# Designing a minibinder for a Catalinimonas RelE/ParE toxin

This site asks a binder to do several kinds of chemistry at once. An exposed strand edge offers backbone hydrogen bonds, while the neighbouring helices mix greasy side chains with lysines and arginine. The target is a type II toxin-antitoxin system RelE/ParE family toxin from Catalinimonas, possibly a single domain of it.

Target sequence: MKVEIKATPTFQKELKKLAKKYPSMKEDYRGLLSFLTKNPTPKEYSIGAGLYKIRLKISSLGKGKSGGDRVITAVETEVSEESVKIYLARIYEKSEKEDLTPKEYAVIKKMYLKGKD

Starting binder, 67 residues: QDPDYGTLTISIPVPKGGDEEKFRKKLLRLIDIQFNTIMNPDYSDEEALKKTVELYNKKSEKELKKQ

Modelled complex:
């Protein structure tokens, strides 16, 4: 099986911004992608329609601190089971943004998840 | 519109079994390359970025097939 992890332009800009603010972001990103490679469709983070909202702890914030980042993924699985495409659509701090709007979710679905309701 | 336009992709052939630690080390290398590419402001040529990541993916895939 092949897993493709695709960092979208918006995600790239957002990751860059967070990495300037938090020194641990490289390590945190390693953990995120390692997790996604083993669990491309994590049921506990599913928000439906092939979208996932993953809680990512920021190691620089220290142990026991609430908050951290939210990562929005859009996942397309081929019927043949030969590949899984994981679009990293957004990454943001919970303290700065509570959630994406329905319009923002709709854009992600339209852009990356053709044929999904 | 092409959903892959402007994306940076790493392609990871996940083995059905075998040496998990060897796979993990190669995976982390691919992740670091993607991260470093995203962070590099001089990496403005989208085509050169895609070729760099693709070359690393091919090298990792070849090494996994040897196992």
């Amino acid at each position: 099986m092949k897993v493709e992890i695709k960092a979208t332009p918006t995600f790239q800009k957002e990751l860059k911004k967070l990495a300037k603010k938090y020194p641990s972001m490289k390590e945190d990103y390693r953990g995120l992608l390692s997790f996604l490679t083993k669990n491309p469709t994590p049921k506990e983070y599913s928000i439906g329609a092939g979208l996932y909202k993953i809680r990512l702890k920021i190691s620089s914030l220290g142990k026991g601190k609430s908050g951290g980042d939210r990562v929005i993924t859009a996942v397309e699985t081929e019927v043949s089971e030969e590949s899984v495409k994981i679009y990293l659509a957004r990454i943001y701090e919970k303290s700065e943004k509570e959630d994406l709007t329905p319009k923002e979710y709709a854009v992600i679905k339209k852009m990356y998840l053709k044929g999904k309701d | 519109q092409d959903p892959d336009y402007g994306t940076l992709t790493i392609s990871i052939p996940v083995p059905k079994g075998g040496d998990e630690e060897k796979f993990r080390k190669k995976l982390l290398r691919l992740i670091d390359i993607q991260f470093n590419t995203i962070m590099n402001p001089d990496y403005s040529d989208e085509e050169a970025l895609k070729k760099t990541v693709e070359l690393y993916n091919k090298k990792s895939e070849k090494e996994l097939k040897k196992q």

Everything here is computed: the structures are predictions, and each verdict comes from a modelled interface score rather than an experiment.

The binder starts with its first strand paired along target Met1 to Ala7 and its first helix lying across the target's helices. Each step is compared with the parent sequence, meaning the best design so far. Residues belong to the binder unless marked as the target's.

## Step 1: D4L+P13E+Q34L

D4L+P13E+Q34L leaves predicted binding about unchanged. Asp4, in the opening loop, gives up a salt bridge to target Lys6 and a hydrogen bond to target Tyr87, against which leucine simply rests. On the helix, Leu34 trades hydrogen bonds with target Tyr29 and the Ile5 backbone for nonpolar contact with target Ala7. Glu13, on the strand, adds a hydrogen bond to the target Met1 backbone. Gains and losses may cancel, and the parent sequence stays.

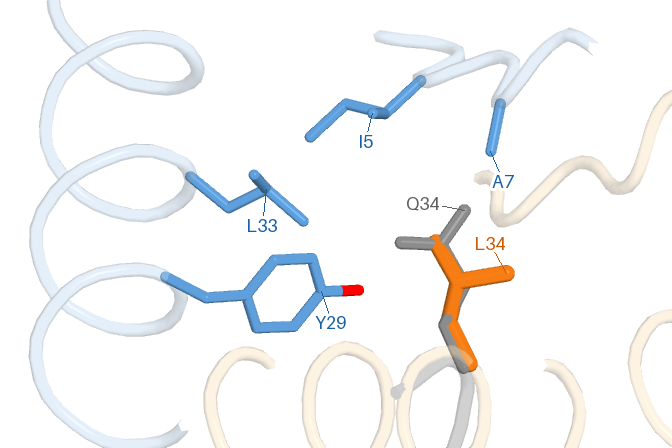
Q34L beside target Ile5, Ala7, Tyr29 and Leu33, with the old side chain gray, the new one orange and target residues blue. Dashes in these pictures mark polar contacts in a single prediction; a bond that most other predictions lack is treated as absent in the text.

## Step 2: P3K+L8N

P3K+L8N is level with the parent sequence by the score. Pro3 leans on target Tyr112; lysine keeps that contact, reaches target Tyr87 and forms a salt bridge with target Glu76. Asn8 preserves the backbone pairing with target Ala7, but Thr9 loses its hydrogen bond to target Lys6. The extra contacts bring no net gain, so neither replacement is kept.

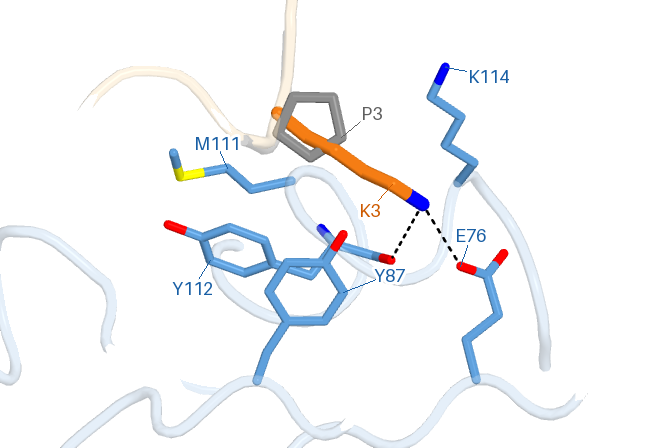
P3K with target Glu76, Tyr87, Met111, Tyr112 and Lys114.

## Step 3: T7S+I12K+D32E

T7S+I12K+D32E is predicted to bind more weakly and is dropped. Lys12 still pairs with the target Val3 backbone but lacks isoleucine's contact with target Ile5, and Val14 unpairs from target Met1. Glu32 bridges to target Lys26, where Asp32 bridged to target Arg30. Position 7 is peripheral either way. A charge beside nonpolar strand residues is a plausible cost.

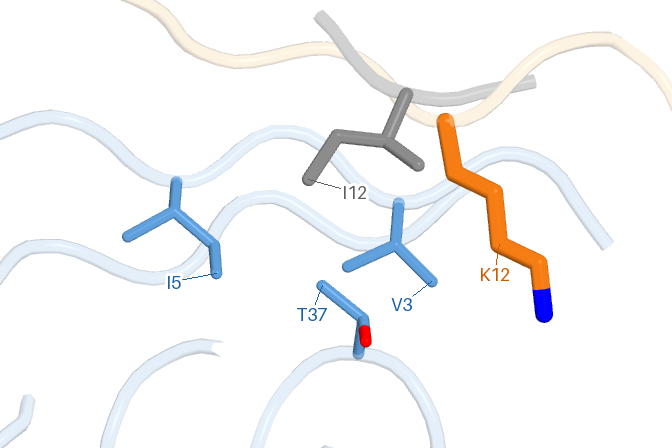
I12K near target Val3, Ile5 and Thr37.

## Step 4: P3D+F35M+I38S

By the score, P3D+F35M+I38S is far inferior, and the variant has no reliable placement on the target. In the parent sequence, Phe35 sits among target Leu15, Met25, Lys26 and Tyr29, while Ile38 covers target Gln12 and Leu15. Losing both the ring and the branched side chain probably undermines this hydrophobic patch, though Asp3 may contribute.

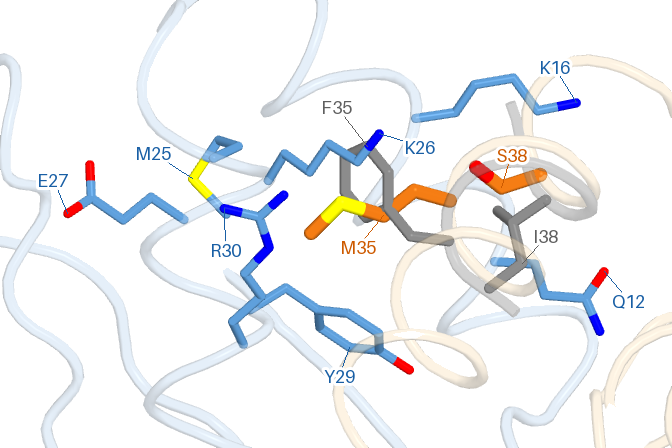
F35M and I38S laid onto the earlier design's pose, near target Gln12, Lys16, Met25, Lys26 and Tyr29.

## Step 5: T7W+L8F+I12Q

With T7W+L8F+I12Q, the binder is predicted to bind more weakly. Trp7 reaches much further than threonine, touching target Lys6, Thr8, Tyr87 and Tyr112. However, Phe8 and the binder's Gln12 lose their backbone pairing with target Ala7 and Val3, and Asp4 loses its polar partners. Added bulk apparently cannot make up for a disrupted strand.

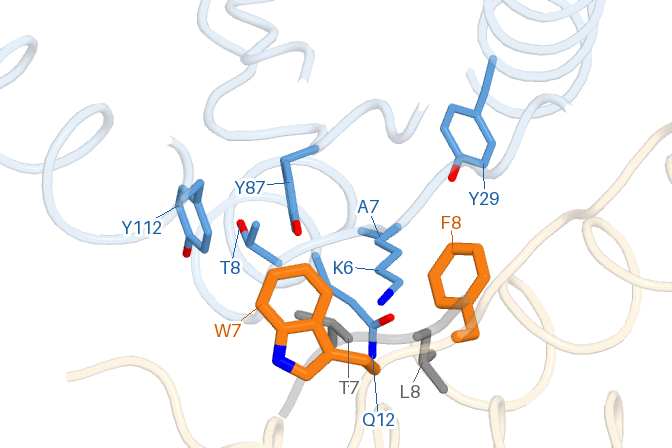
T7W and L8F near target Lys6, Ala7, Thr8, Tyr87 and Tyr112.

## Step 6: P3A+I10L+N36D

The score barely moves for P3A+I10L+N36D. Ala3 only grazes target Tyr112, and Leu10 keeps the backbone pairing with target Ile5. On the helix, Asp36 turns asparagine's hydrogen bond to target Lys26 into a salt bridge, while Gln34 lets go of the target Ile5 backbone. The starting design remains the parent sequence.

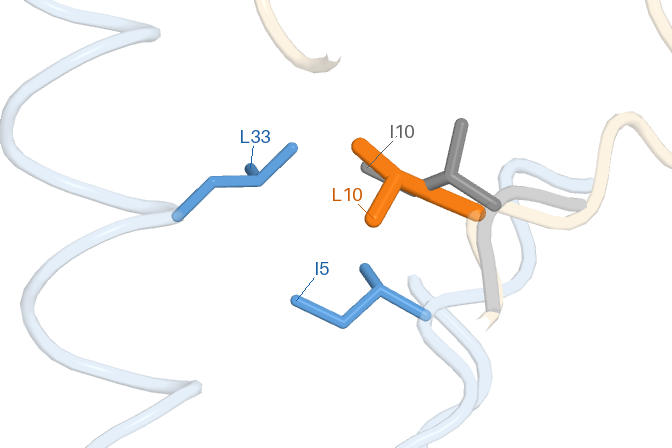
I10L beside target Ile5 and Leu33.

## Step 7: R24Q+N36D

R24Q+N36D is predicted to bind much more tightly. Arg24, early in the helix, has no stable partner, whereas glutamine hydrogen bonds to target Ser34. Asp36 again bridges to target Lys26, now joined by Asp32, and Glu20 pairs with target Lys38.

Removing a positive charge and adding a negative one should suit this basic face. Asp36 brought no net gain in step 6, which hints that Gln24 matters, but neither is tested alone. Both enter the parent sequence.

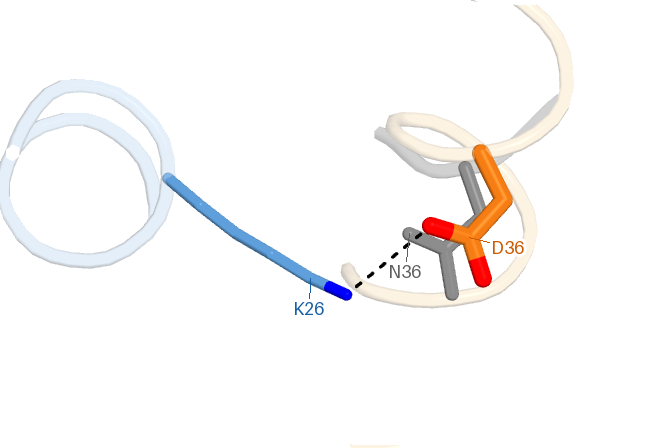
N36D next to target Lys26.

## Step 8: N40G+S44K+L55E

N40G+S44K+L55E comes out far inferior by the score and is discarded. Loop residue Asn40 only brushes target Lys16, and none of the new residues holds the target. Further away, Glu20 and Gln24 lose their new partners. Direct contacts at the replaced positions do not explain this; a charge at 55, in the second helix, might disturb the binder's own fold.

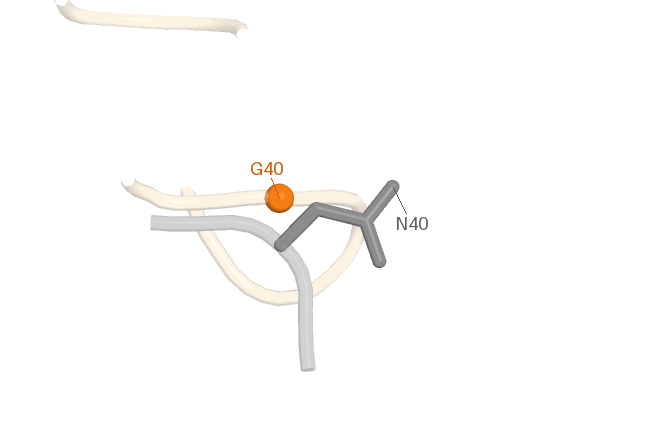
N40G, with no target residue close enough to draw.

## Step 9: I31D+I38V+Y43L

Much weaker binding is predicted for I31D+I38V+Y43L, with no dependable docked arrangement. Ile31 normally nestles against target Tyr29, Arg30 and Leu33, where burying a carboxylate would probably be costly. Valine also shortens the side chain facing target Gln12 and Lys16, and Leu43 cannot make tyrosine's hydrogen bond to target Gln12. Their shares cannot be separated.

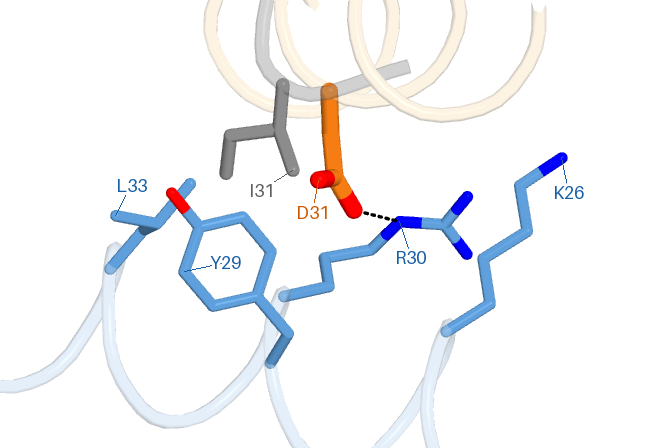
I31D with target Lys26, Tyr29, Arg30 and Leu33.

## Step 10: P3S+M39F

P3S+M39F is also predicted to bind far more weakly. Ser3 largely loses proline's contact with target Tyr87 and Tyr112. Met39 lies against target Lys16 and Ala19, but phenylalanine turns toward target Gln12, Leu15 and Tyr29. Ile12 and Val14 lose their strand pairing, suggesting that the rigid ring displaces the binder.

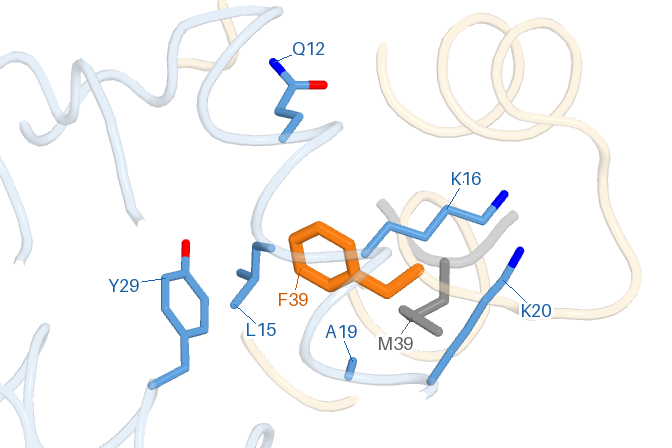
M39F among target Gln12, Leu15, Lys16, Ala19, Lys20 and Tyr29.

## Step 11: S11P+K26R+F35Y

The score rates S11P+K26R+F35Y as inferior. Tyr35 keeps most of phenylalanine's neighbours and hydrogen bonds to the target Lys26 backbone, but loses target Ala19. Gln24 loses its hydrogen bond, and Asp32 its bridge to target Lys26. The binder's position 26 stays off the interface and position 11 remains marginal. The hydroxyl may fit poorly, or proline may strain the strand.

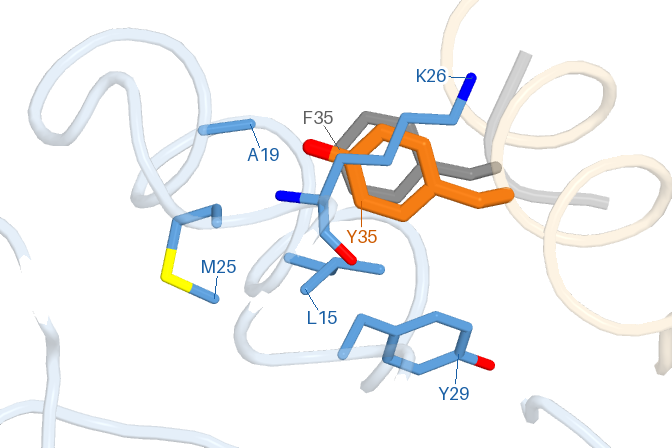
F35Y among target Leu15, Ala19, Met25, Lys26 and Tyr29.

## Step 12: P3E+V14F

P3E+V14F is predicted to bind more weakly, so the parent sequence stands. Glu3 leaves target Tyr87 and Tyr112, and neighbouring Asp4 loses its hydrogen bond. At the strand's end, Phe14 retains the backbone pairing but rests on target Met1 instead of Val3. Either lost nonpolar contact could be responsible.

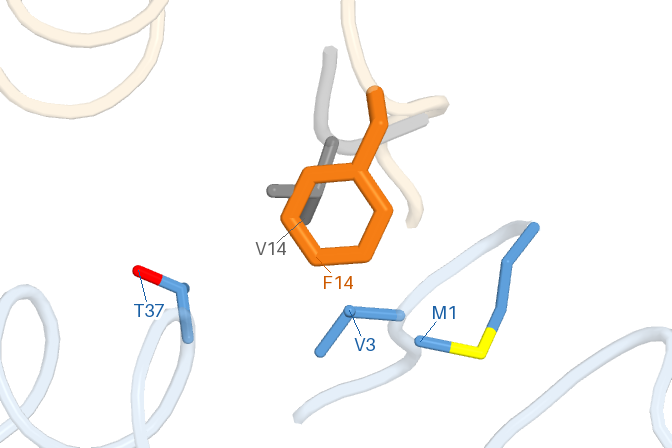
V14F near target Met1, Val3 and Thr37.

## Step 13: I31T+D32S+D36M

I31T+D32S+D36M proves far inferior by the score. Of isoleucine's partners, Thr31 retains only target Leu33. Ser32 offers a hydrogen bond to target Arg30 in place of salt bridges, and Met36 hardly reaches target Lys26. The helix loses hydrophobic cover and charge pairing together, which likely explains the size of the drop.

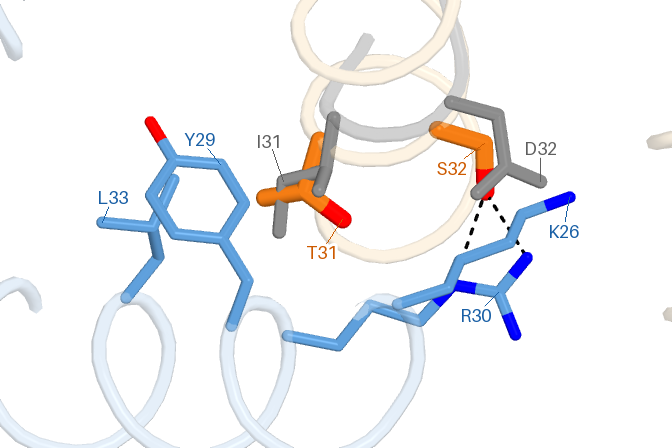
I31T and D32S facing target Lys26, Tyr29, Arg30 and Leu33.

## Step 14: S11D+Q34E+F35V

S11D+Q34E+F35V is predicted to bind far more weakly, and its position on the target becomes uncertain. Valine is probably too small to fill the space around Phe35. Glu34 introduces a charge where glutamine hydrogen bonds to target Tyr29, and Asp11 adds another at a marginal strand position. As in step 4, losing the ring coincides with losing a clear complex.

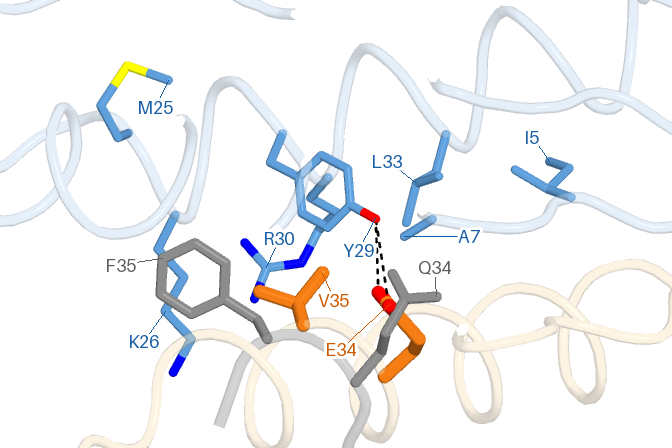
F35V and Q34E near target Ile5, Ala7, Met25, Lys26 and Tyr29.

## Step 15: I12K+P41S

For I12K+P41S, the score is far inferior. The binder shifts and its strand slips register: Leu8 now pairs with target Ile5 and Ile10 with target Val3, leaving Lys12 just skimming target Met1. Pro3 and Asp4 lose contacts too. Loop residue Ser41 gains a backbone hydrogen bond to target Lys16, which proline only grazed. Together with steps 3 and 5, this suggests that a polar residue at 12 unsettles the strand.

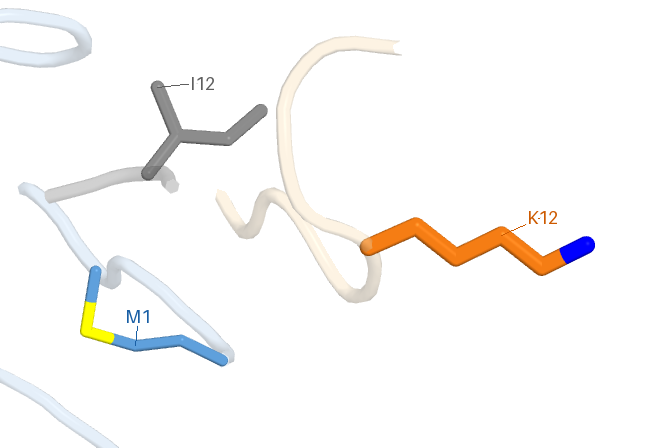
I12K near target Met1, with the old binder laid onto the new pose.

## Step 16: I12L+I38M+Y43F

Although conservative, I12L+I38M+Y43F is predicted to bind more weakly. Leu12 keeps the backbone pairing, but Val14 loses contact with target Val3. Met38 moves from target Gln12 toward Leu15, and Phe43 lacks the hydroxyl that bonded to target Gln12. Shape may matter as well as hydrophobicity, since both isoleucines lose their beta branch.

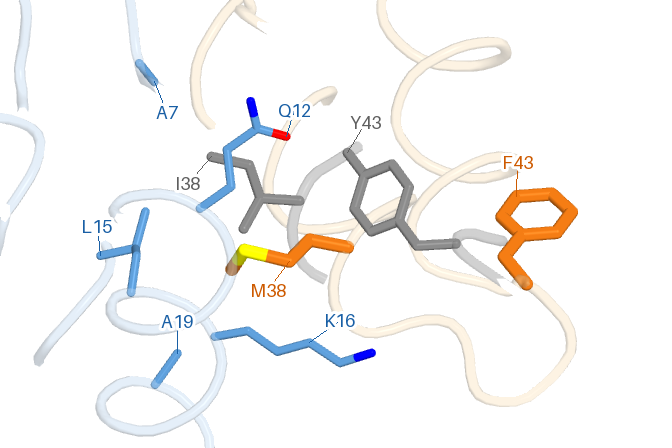
I38M and Y43F near target Ala7, Gln12, Leu15, Lys16 and Ala19.

## Step 17: N40G+Y43P+S44K

N40G+Y43P+S44K is superior by the score and becomes the parent sequence. Gly40 makes a backbone hydrogen bond to target Lys16, which asparagine only brushed, and Asp42 gains a salt bridge to the same lysine. Pro43 and Lys44 have no lasting target contact, so the Tyr43 hydrogen bond appears dispensable. Asp32 also loses its bridge to target Lys26.

Glycine and proline may reshape the loop to face target Lys16. N40G+S44K also appeared in step 8, so the contrast points to adding Pro43, keeping Leu55, or both.

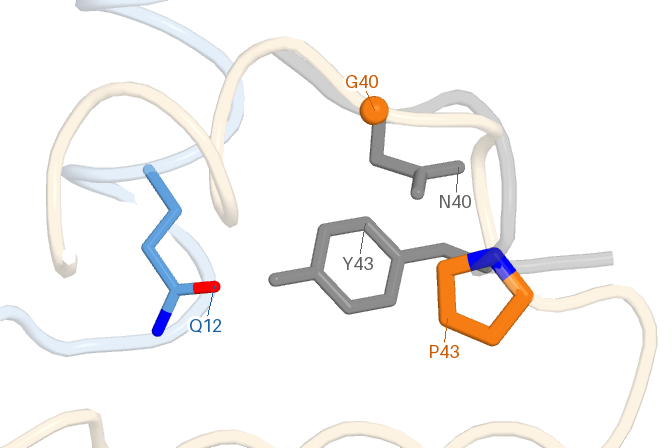
N40G and Y43P near target Gln12.

## The resulting design

The best design overall carries R24Q+N36D+N40G+Y43P+S44K. It is predicted to bind much more tightly than the start, with a confidently modelled interface.

Final sequence: QDPDYGTLTISIPVPKGGDEEKFQKKLLRLIDIQFDTIMGPDPKDEEALKKTVELYNKKSEKELKKQ

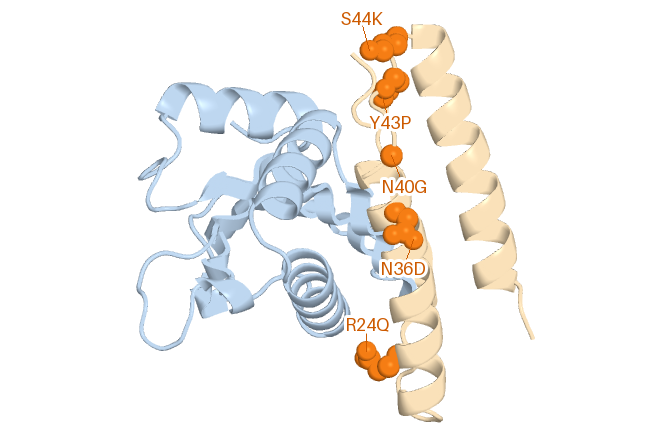
The final complex, with the target pale blue, the binder pale orange and side chains that differ from the start as orange spheres.

## What this target wants

The predictions favor a strand held in register, with binder positions 8, 10, 12 and 14 pairing with target Ala7, Ile5, Val3 and Met1. Isoleucine at 12 and valine at 14 look the safest choices. Along the helix they favor a hydrophobic core of Ile31, Phe35, Ile38 and Met39; every variant that altered these fared worse, though always alongside other replacements.

Around that core, the favored residues complement the target's positive charge: Asp32 for target Arg30, Asp36 for target Lys26, Glu20 for target Lys38 and Asp42 for target Lys16. Neutral Gln24 suits target Ser34, and the loop does best with Gly40 and Pro43 together.

The same predictions argue against polar residues at 12 or 31, shrinking 35 or 38, a ring at 39 and, more tentatively, an acid at 3 or 55. New local contacts are a poor bargain when the strand pairing comes apart elsewhere.